# Mutating a minibinder against an MPN domain-containing protein

The target was an MPN domain-containing protein from Alphaproteobacteria.

Target sequence: MRNKQVLSSWSAVIDYCHAAMAHETKEQFRILFLDKRNTLIADEVQQQGTIDHTPVYPREVVKRALELSATALILVHNHPSGDPTPSRADIDMTKLIAEAAKPLGIALHDHVIIGKDGHVSLKGLRLF

Starting binder sequence: SPFSEEEIRAEIAEMYPLIVARLKRMMGAEGEDDDDFLSNPEARQKLAEMIQTFIQILLQQQQ

A model of the two together, with the target as the first chain:
Amino acid sequence: MRNKQVLSSWSAVIDYCHAAMAHETKEQFRILFLDKRNTLIADEVQQQGTIDHTPVYPREVVKRALELSATALILVHNHPSGDPTPSRADIDMTKLIAEAAKPLGIALHDHVIIGKDGHVSLKGLRLF
Amino acid sequence: SPFSEEEIRAEIAEMYPLIVARLKRMMGAEGEDDDDFLSNPEARQKLAEMIQTFIQILLQQQQ
């Protein structure tokens, strides 16, 4: 499972994220950084070793995207409960990141929440 | 404590070259010297808008 370089379809993204995160016992927030062709250029975990619901700061996400020359992002995290239902905090954070990224030419494609047996797409639910 | 005025200033200074580089790519000016690029009033206006957006993000995180 060391080949993470090609996520060229939605189902490939979901399969990758589910395999990596569906059974994690702690909340893990992950950002997929993409170029303008939607080729994965980096996959980074933002909170290692911590389960405290510390918010992901839009400034740090945008800074990292600029450093990597990414033009698009996918946010991914799991709920340790196994229930992928978005919280209000999940939705608010997603909106803040999208708002921060847009003026800099960085698209937030989606925020995906991985549960035990399924996932939720915040974009698909039109929550941002 | 949330961001002080000094911390906001430091964050903007750290982000500034990255924002300028991004803006140059958006405007097709990647090869230009920064001073020459920013002599363009449209570039300066867009840069100011991007910086202002980033300041607002930092201020919102203080809430």

All structures and outcomes described here were predicted by computation, and none was measured in an experiment.

## Trial 1: Ile19→Val

If I had to sum up the predicted effect of Ile19→Val in a word, it would be neutral. Ile19, in the binder's first helix, rested against the target's Leu104, and valine kept that contact despite being a carbon shorter. Either branched hydrophobic side chain seemed adequate, and the starting design remained the baseline.

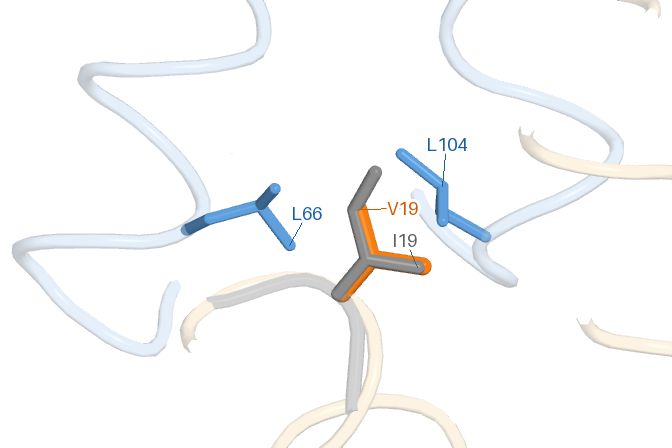
Ile19→Val beside the target's Leu66 and Leu104, with the old side chain in gray, the new one in orange and target residues in blue. Each close-up shows one of several predicted models, with close polar atoms joined by dashes; a bond that most other predictions lack is treated as absent in the text.

## Trial 2: Gln61→Ala

Gln61→Ala, in the binder's third helix, left predicted binding about where it was. Glutamine had lain against the target's Tyr57 and Pro58, whereas alanine only grazed Arg59. The binder's Glu11 switched its salt bridge from target Arg59 to Lys63, its Phe54 lost touch with Arg59, and its Met15 reached target Leu66. These shifts may have offset one another, and the mutation was not kept.

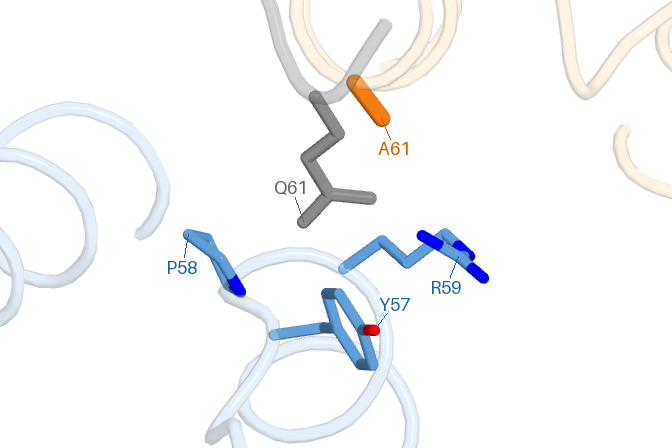
Gln61→Ala with the target's Tyr57, Pro58 and Arg59.

## Trial 3: Leu58→Met

Once Leu58→Met was introduced, the design became a tighter binder in the prediction. Both residues leaned on the target's Arg59 from the third helix, but with methionine present, the neighboring binder residue Ile57 touched that arginine too. The binder's Glu11 stopped packing against Arg59, gained a salt bridge to target Lys63 and escaped the like charge of target Glu60, although binder Glu14 now sat near target Glu67.

Flexible, unbranched methionine may have fitted better along the arginine's aliphatic stem. This variant became the baseline.

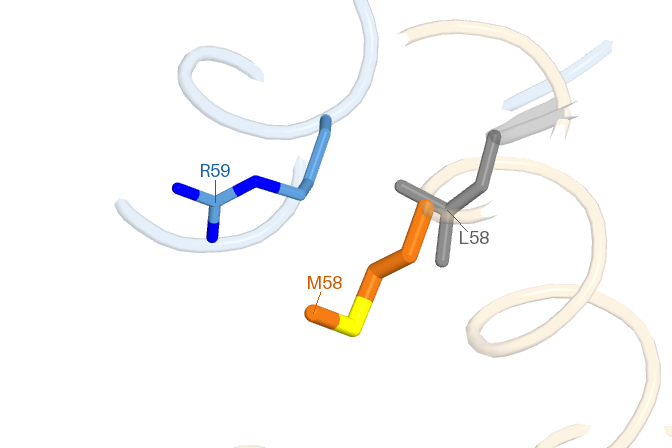
Leu58→Met next to the target's Arg59.

## Trial 4: Phe54→Asn

In the Phe54→Asn variant, predicted binding was far weaker than in the baseline. Phe54 had contacted the target's Arg59 from the third helix. With asparagine, the binder could not be placed reliably on the target, so there were no new contacts to interpret. My inference is that a small polar amide could not replace the broad packing surface of an aromatic ring. Phenylalanine stayed.

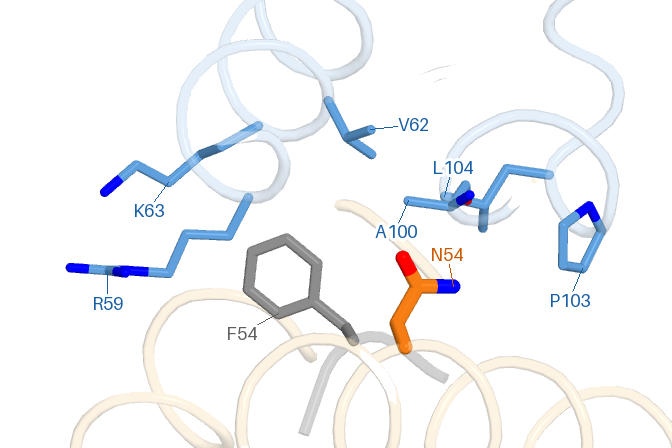
Phe54→Asn shown with target residues including Arg59, Val62, Lys63 and Leu104.

## Trial 5: Arg22→Glu

In a word, the prediction for Arg22→Glu was worse. From the first helix, Arg22 had touched the target's Leu66, Thr71 and Gly105 and hydrogen-bonded to the loop backbone at Leu104 and Gly105. Glutamate kept only the Leu66 contact. It is shorter, and its carboxylate cannot donate hydrogen bonds to backbone carbonyls, which probably explained the loss. The baseline was unchanged.

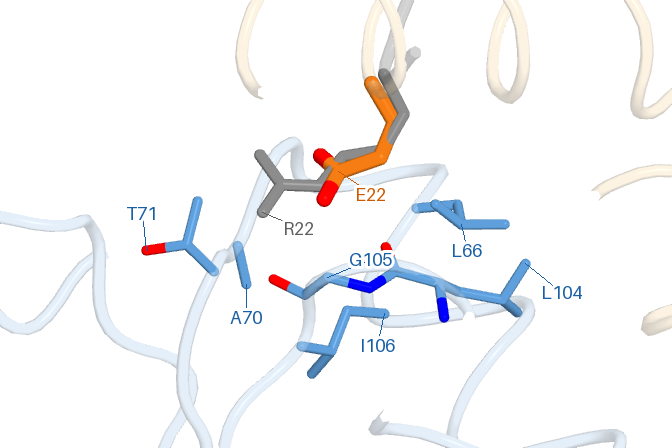
Arg22→Glu among the target's Leu66, Thr71, Leu104 and Gly105.

## Trial 6: Ile57→Leu

Ile57→Leu, in the binder's third helix, greatly strengthened predicted binding. Leucine met the same target residues as isoleucine, namely Pro58, Arg59 and Ala100, while the binder's Phe3 lost its contact with Arg59. The contacts alone did not explain so large a gain. Moving the branch one carbon outward may have improved the fit, and leucine generally suits a helix better. Leu57 joined Met58 in the baseline.

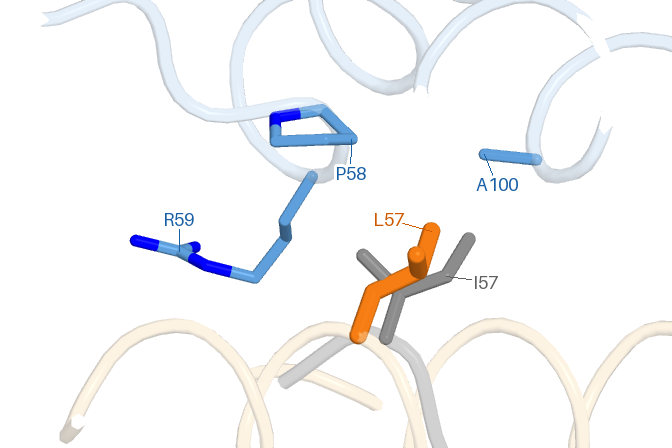
Ile57→Leu with the target's Pro58, Arg59 and Ala100.

## Trial 7: Glu11→Gln

With Glu11→Gln in place, the design was predicted to be a much weaker binder. Glu11, in the first helix, had formed salt bridges with the target's Arg59 and Lys63, and glutamine hardly reached either. Because the two side chains are nearly the same size, the result pointed to the negative charge as what this basic patch required. Glutamate was retained.

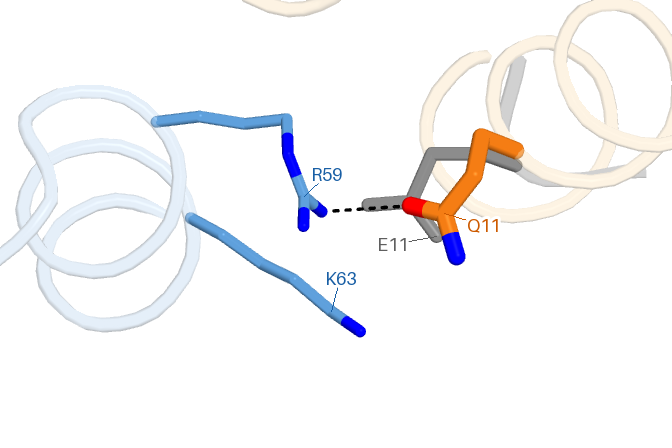
Glu11→Gln near the target's Arg59 and Lys63.

## Trial 8: Leu57→Phe

In the Leu57→Phe variant, the modelled association with the target was far weaker than in the baseline. The ring kept leucine's contacts with target Pro58, Arg59 and Ala100 and added Leu96, and binder Phe3 returned to Arg59. However, the binder lost the salt bridge from Glu11 to target Arg59, along with the packing of Met15 on target Leu66 and of Phe54 on target Lys63.

I suspect the ring was too bulky and disturbed the seating of both helices. Leu57 stayed.

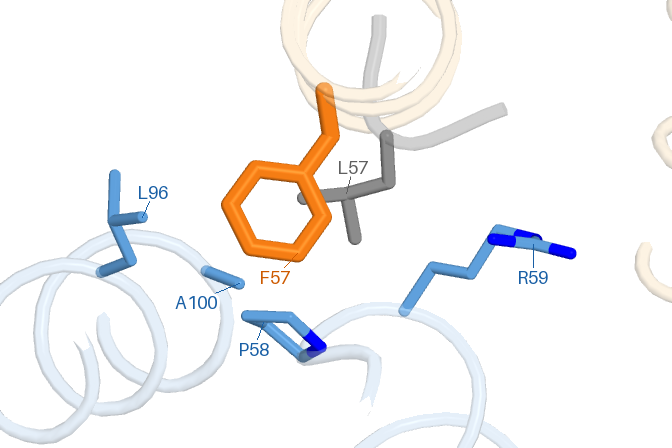
Leu57→Phe with the target's Pro58, Arg59, Leu96 and Ala100.

## Trial 9: Arg25→Lys

My word for the computed effect of Arg25→Lys would be neutral. This first-helix residue lay at the rim of the interface, where arginine brushed the target's Ser69 and lysine brushed Ser69 and Thr71. With the charge preserved and the contacts so light, there was presumably little to gain or lose. The mutation was not carried forward.

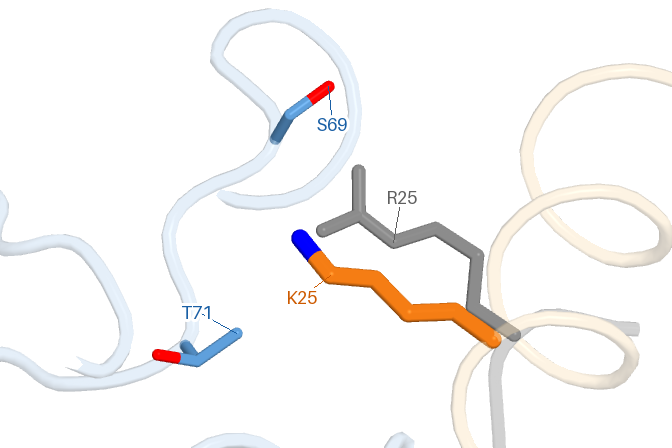
Arg25→Lys beside the target's Ser69 and Thr71.

## Trial 10: Asp36→Asn

Asp36→Asn, in the binder's second helix, left expected affinity essentially as it was. Neither residue made lasting contact with the target, so this charge apparently contributed little to recognition. The baseline kept Asp36.

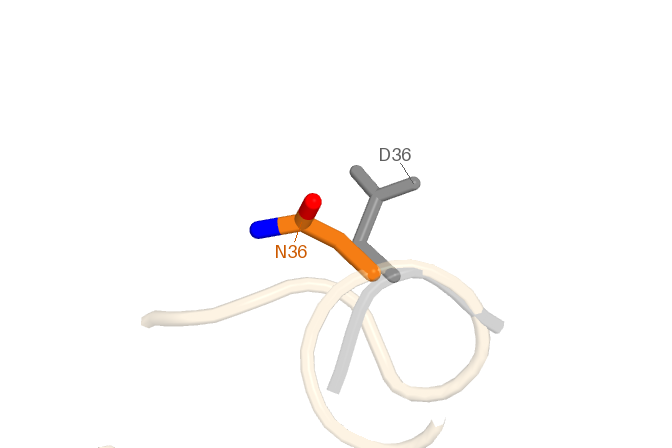
Asp36→Asn, with no target residue near enough to be drawn.

## Trial 11: Arg22→Pro

Once Arg22→Pro went in, the binder's predicted grip became far weaker. Proline lost the hydrogen bonds to the target backbone at Leu104 and Gly105 and only skimmed Leu66 and Leu104. The binder's Arg25 took over the contact with target Thr71, evidently without making up the difference. Proline also lacks a backbone amide hydrogen and may have distorted the first helix. The mutation was dropped.

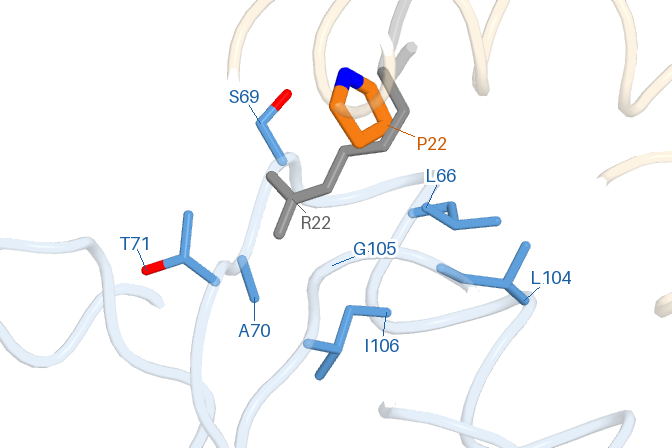
Arg22→Pro with the target's Leu66, Thr71, Leu104 and Gly105.

## Trial 12: Lys46→Trp

The Lys46→Trp variant was predicted to hold the target more weakly than the baseline did. Lys46, in the third helix, had made only glancing contact with target Pro103, and tryptophan found no consistent partner. Elsewhere, the binder's Arg22 lost its packing on target Thr71 and its hydrogen bond to the Gly105 backbone. The cost of the large indole may therefore have been indirect. Lysine remained.

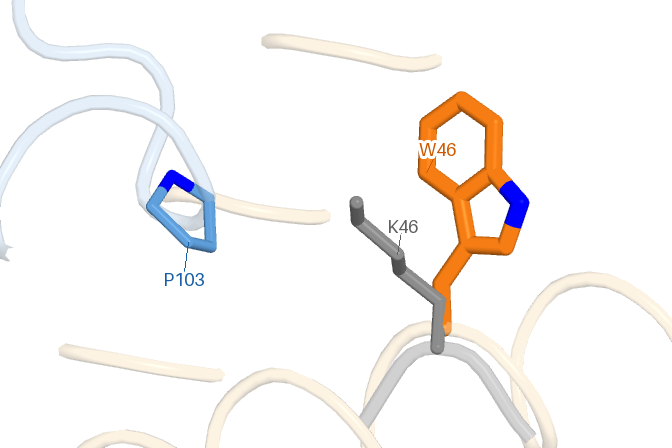
Lys46→Trp near the target's Pro103.

## Trial 13: Arg22→Thr

Summed up in a word, Arg22→Thr was worse for predicted binding. Threonine still touched the target's Leu66 but gave up Thr71 and the backbone hydrogen bonds to Leu104 and Gly105. Its hydroxyl can donate a hydrogen bond, but was probably held too close to the helix to reach that loop. The baseline kept arginine.

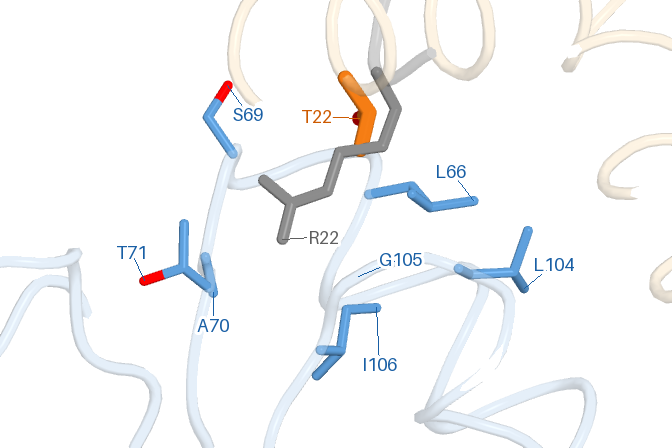
Arg22→Thr beside the target's Leu66, Thr71, Leu104 and Gly105.

## Trial 14: Gln61→Met

Gln61→Met in the binder weakened predicted binding to the target. In this baseline, Gln61 lay against target Tyr57 and hydrogen-bonded to Arg59 and Glu60, whereas methionine made no persistent contact. Losing the polar interactions was a plausible cause. Alanine had been tolerated here, but in the starting design, where Gln61 did not make those hydrogen bonds. Methionine was not adopted.

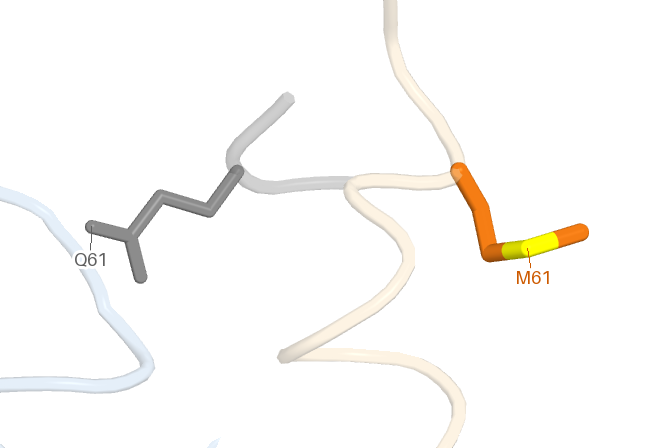
Gln61→Met, with the old binder superimposed on the new pose and no target residue close enough to be drawn.

## Trial 15: Arg22→His

After Arg22→His was introduced, the design was predicted to bind neither more tightly nor more weakly. Histidine preserved the packing on target Leu66 and Thr71 and the hydrogen bond to the Leu104 backbone, though not the one to Gly105. The binder also gained contacts from Arg25 to target Ser69 and from Thr53 to target Leu104.

Set beside glutamate, proline and threonine, this suggested that position 22 needed a hydrogen-bond donor able to reach the loop. With no clear gain, Arg22 stayed.

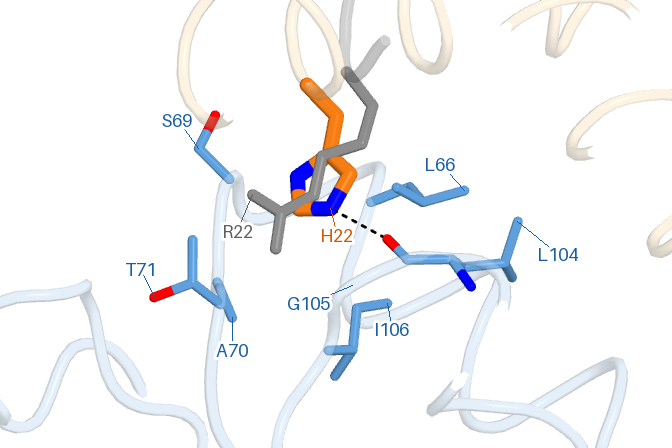
Arg22→His among the target's Leu66, Thr71, Leu104 and Gly105.

## Trial 16: Gln61→Glu

In the Gln61→Glu variant, computed binding was about as strong as in the baseline. Glutamate stayed against target Tyr57 and exchanged the hydrogen bonds to Arg59 and Glu60 for packing and a salt bridge with Arg59. One set of polar interactions seemed to be worth about as much as the other, and the baseline did not change.

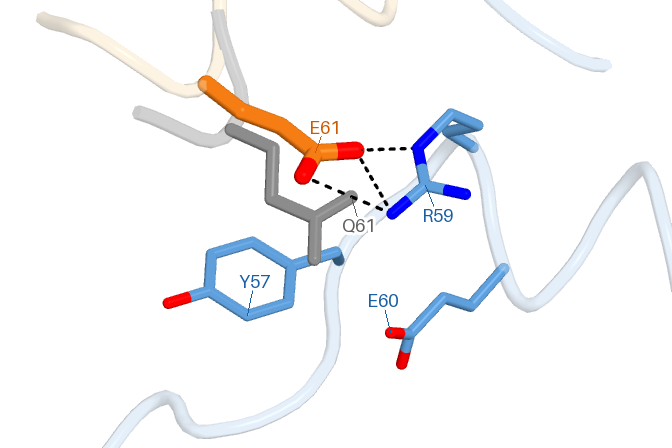
Gln61→Glu with the target's Tyr57, Arg59 and Glu60.

## Trial 17: Phe54→Tyr

If I had to give the prediction for Phe54→Tyr one word, it would be better. Phenylalanine had contacted the target's Arg59, Val62 and Lys63, while tyrosine lay further along that helix, on Val62, Lys63 and Leu66. The binder's Phe3, Thr53 and Leu57 gained contacts with target Arg59, Leu104 and Val62, respectively, although its Glu11 lost the salt bridge to Lys63.

Unlike asparagine, tyrosine added polarity while keeping the ring. No hydrogen bond to the target appeared for its hydroxyl, so I would attribute the gain tentatively to packing. Tyr54 entered the baseline.

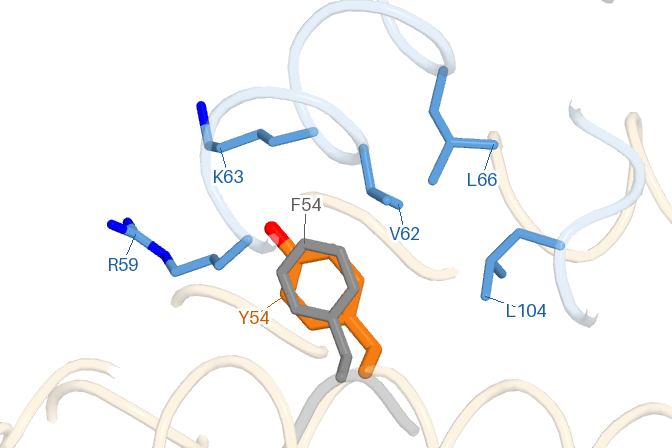
Phe54→Tyr with the target's Arg59, Val62, Lys63, Leu66 and Leu104.

## Trial 18: Gln61→Glu

Gln61→Glu, now in the binder carrying Tyr54, left predicted binding much the same. Glutamate again kept target Tyr57 and replaced the hydrogen bonds with a salt bridge to Arg59, but it sat near the like charge of Glu60. Binder Glu11 regained its bridge to target Lys63, binder Tyr54 traded target Leu66 for Arg59, and binder Thr53 lost target Leu104. The gains and losses appeared to cancel, and glutamine stayed.

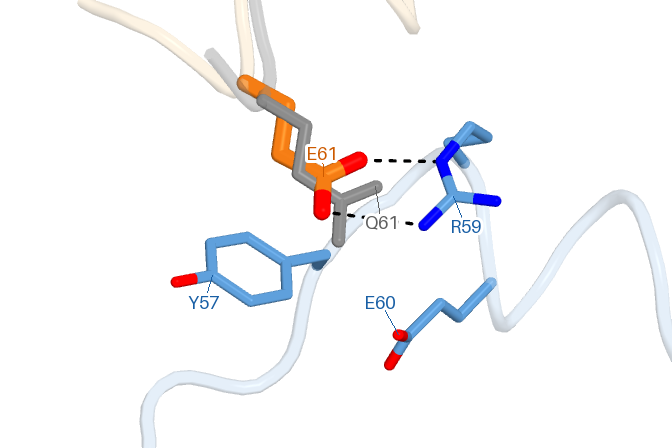
Gln61→Glu in the Tyr54 binder, beside the target's Tyr57, Arg59 and Glu60.

## The best design and what the target favored

The best design carried Phe54→Tyr/Ile57→Leu/Leu58→Met, all in the third helix. It was predicted to bind far better than the starting design, with a confidently modelled interface.

Final binder sequence: SPFSEEEIRAEIAEMYPLIVARLKRMMGAEGEDDDDFLSNPEARQKLAEMIQTYIQLMLQQQQ

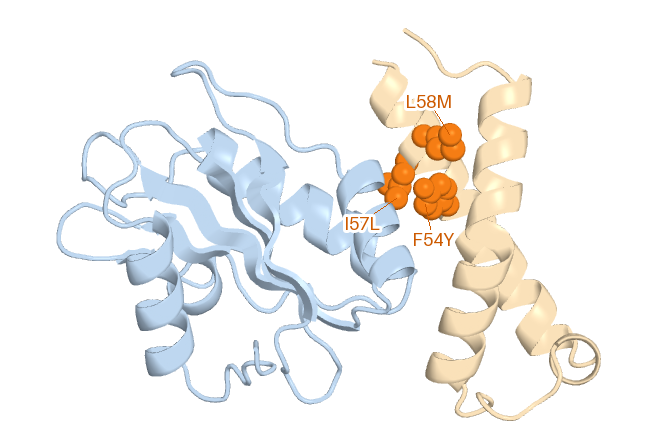
The final complex, with the target in pale blue, the binder in pale orange and the side chains that differ from the start as orange spheres.

The predictions favored a third helix that fitted closely against the target's helical surface from Arg59 to Leu66 and nearby Ala100. That meant an aromatic ring at binder position 54, preferably tyrosine, with leucine at 57 and methionine at 58. Shape seemed especially important at 57, where leucine far outperformed both its isomer and the larger phenylalanine. The binder's Met15, Leu18, Met50 and Thr53 added packing around target Leu66 and Leu104, but were never varied.

Among polar residues, the predictions favored a negative charge at binder position 11, facing target Arg59 and Lys63, and arginine or histidine at 22, reaching the target backbone at Leu104. Glutamine and glutamate served about equally at binder position 61, and conservative mutations at 19, 25 and 36 made little difference.

The binder changes most worth avoiding, by these predictions, were neutralizing Glu11, putting proline at 22, replacing the ring at 54 with a small amide and enlarging 57 to phenylalanine. Glutamate or threonine at 22, tryptophan at 46 and methionine at 61 carried smaller but clear predicted costs.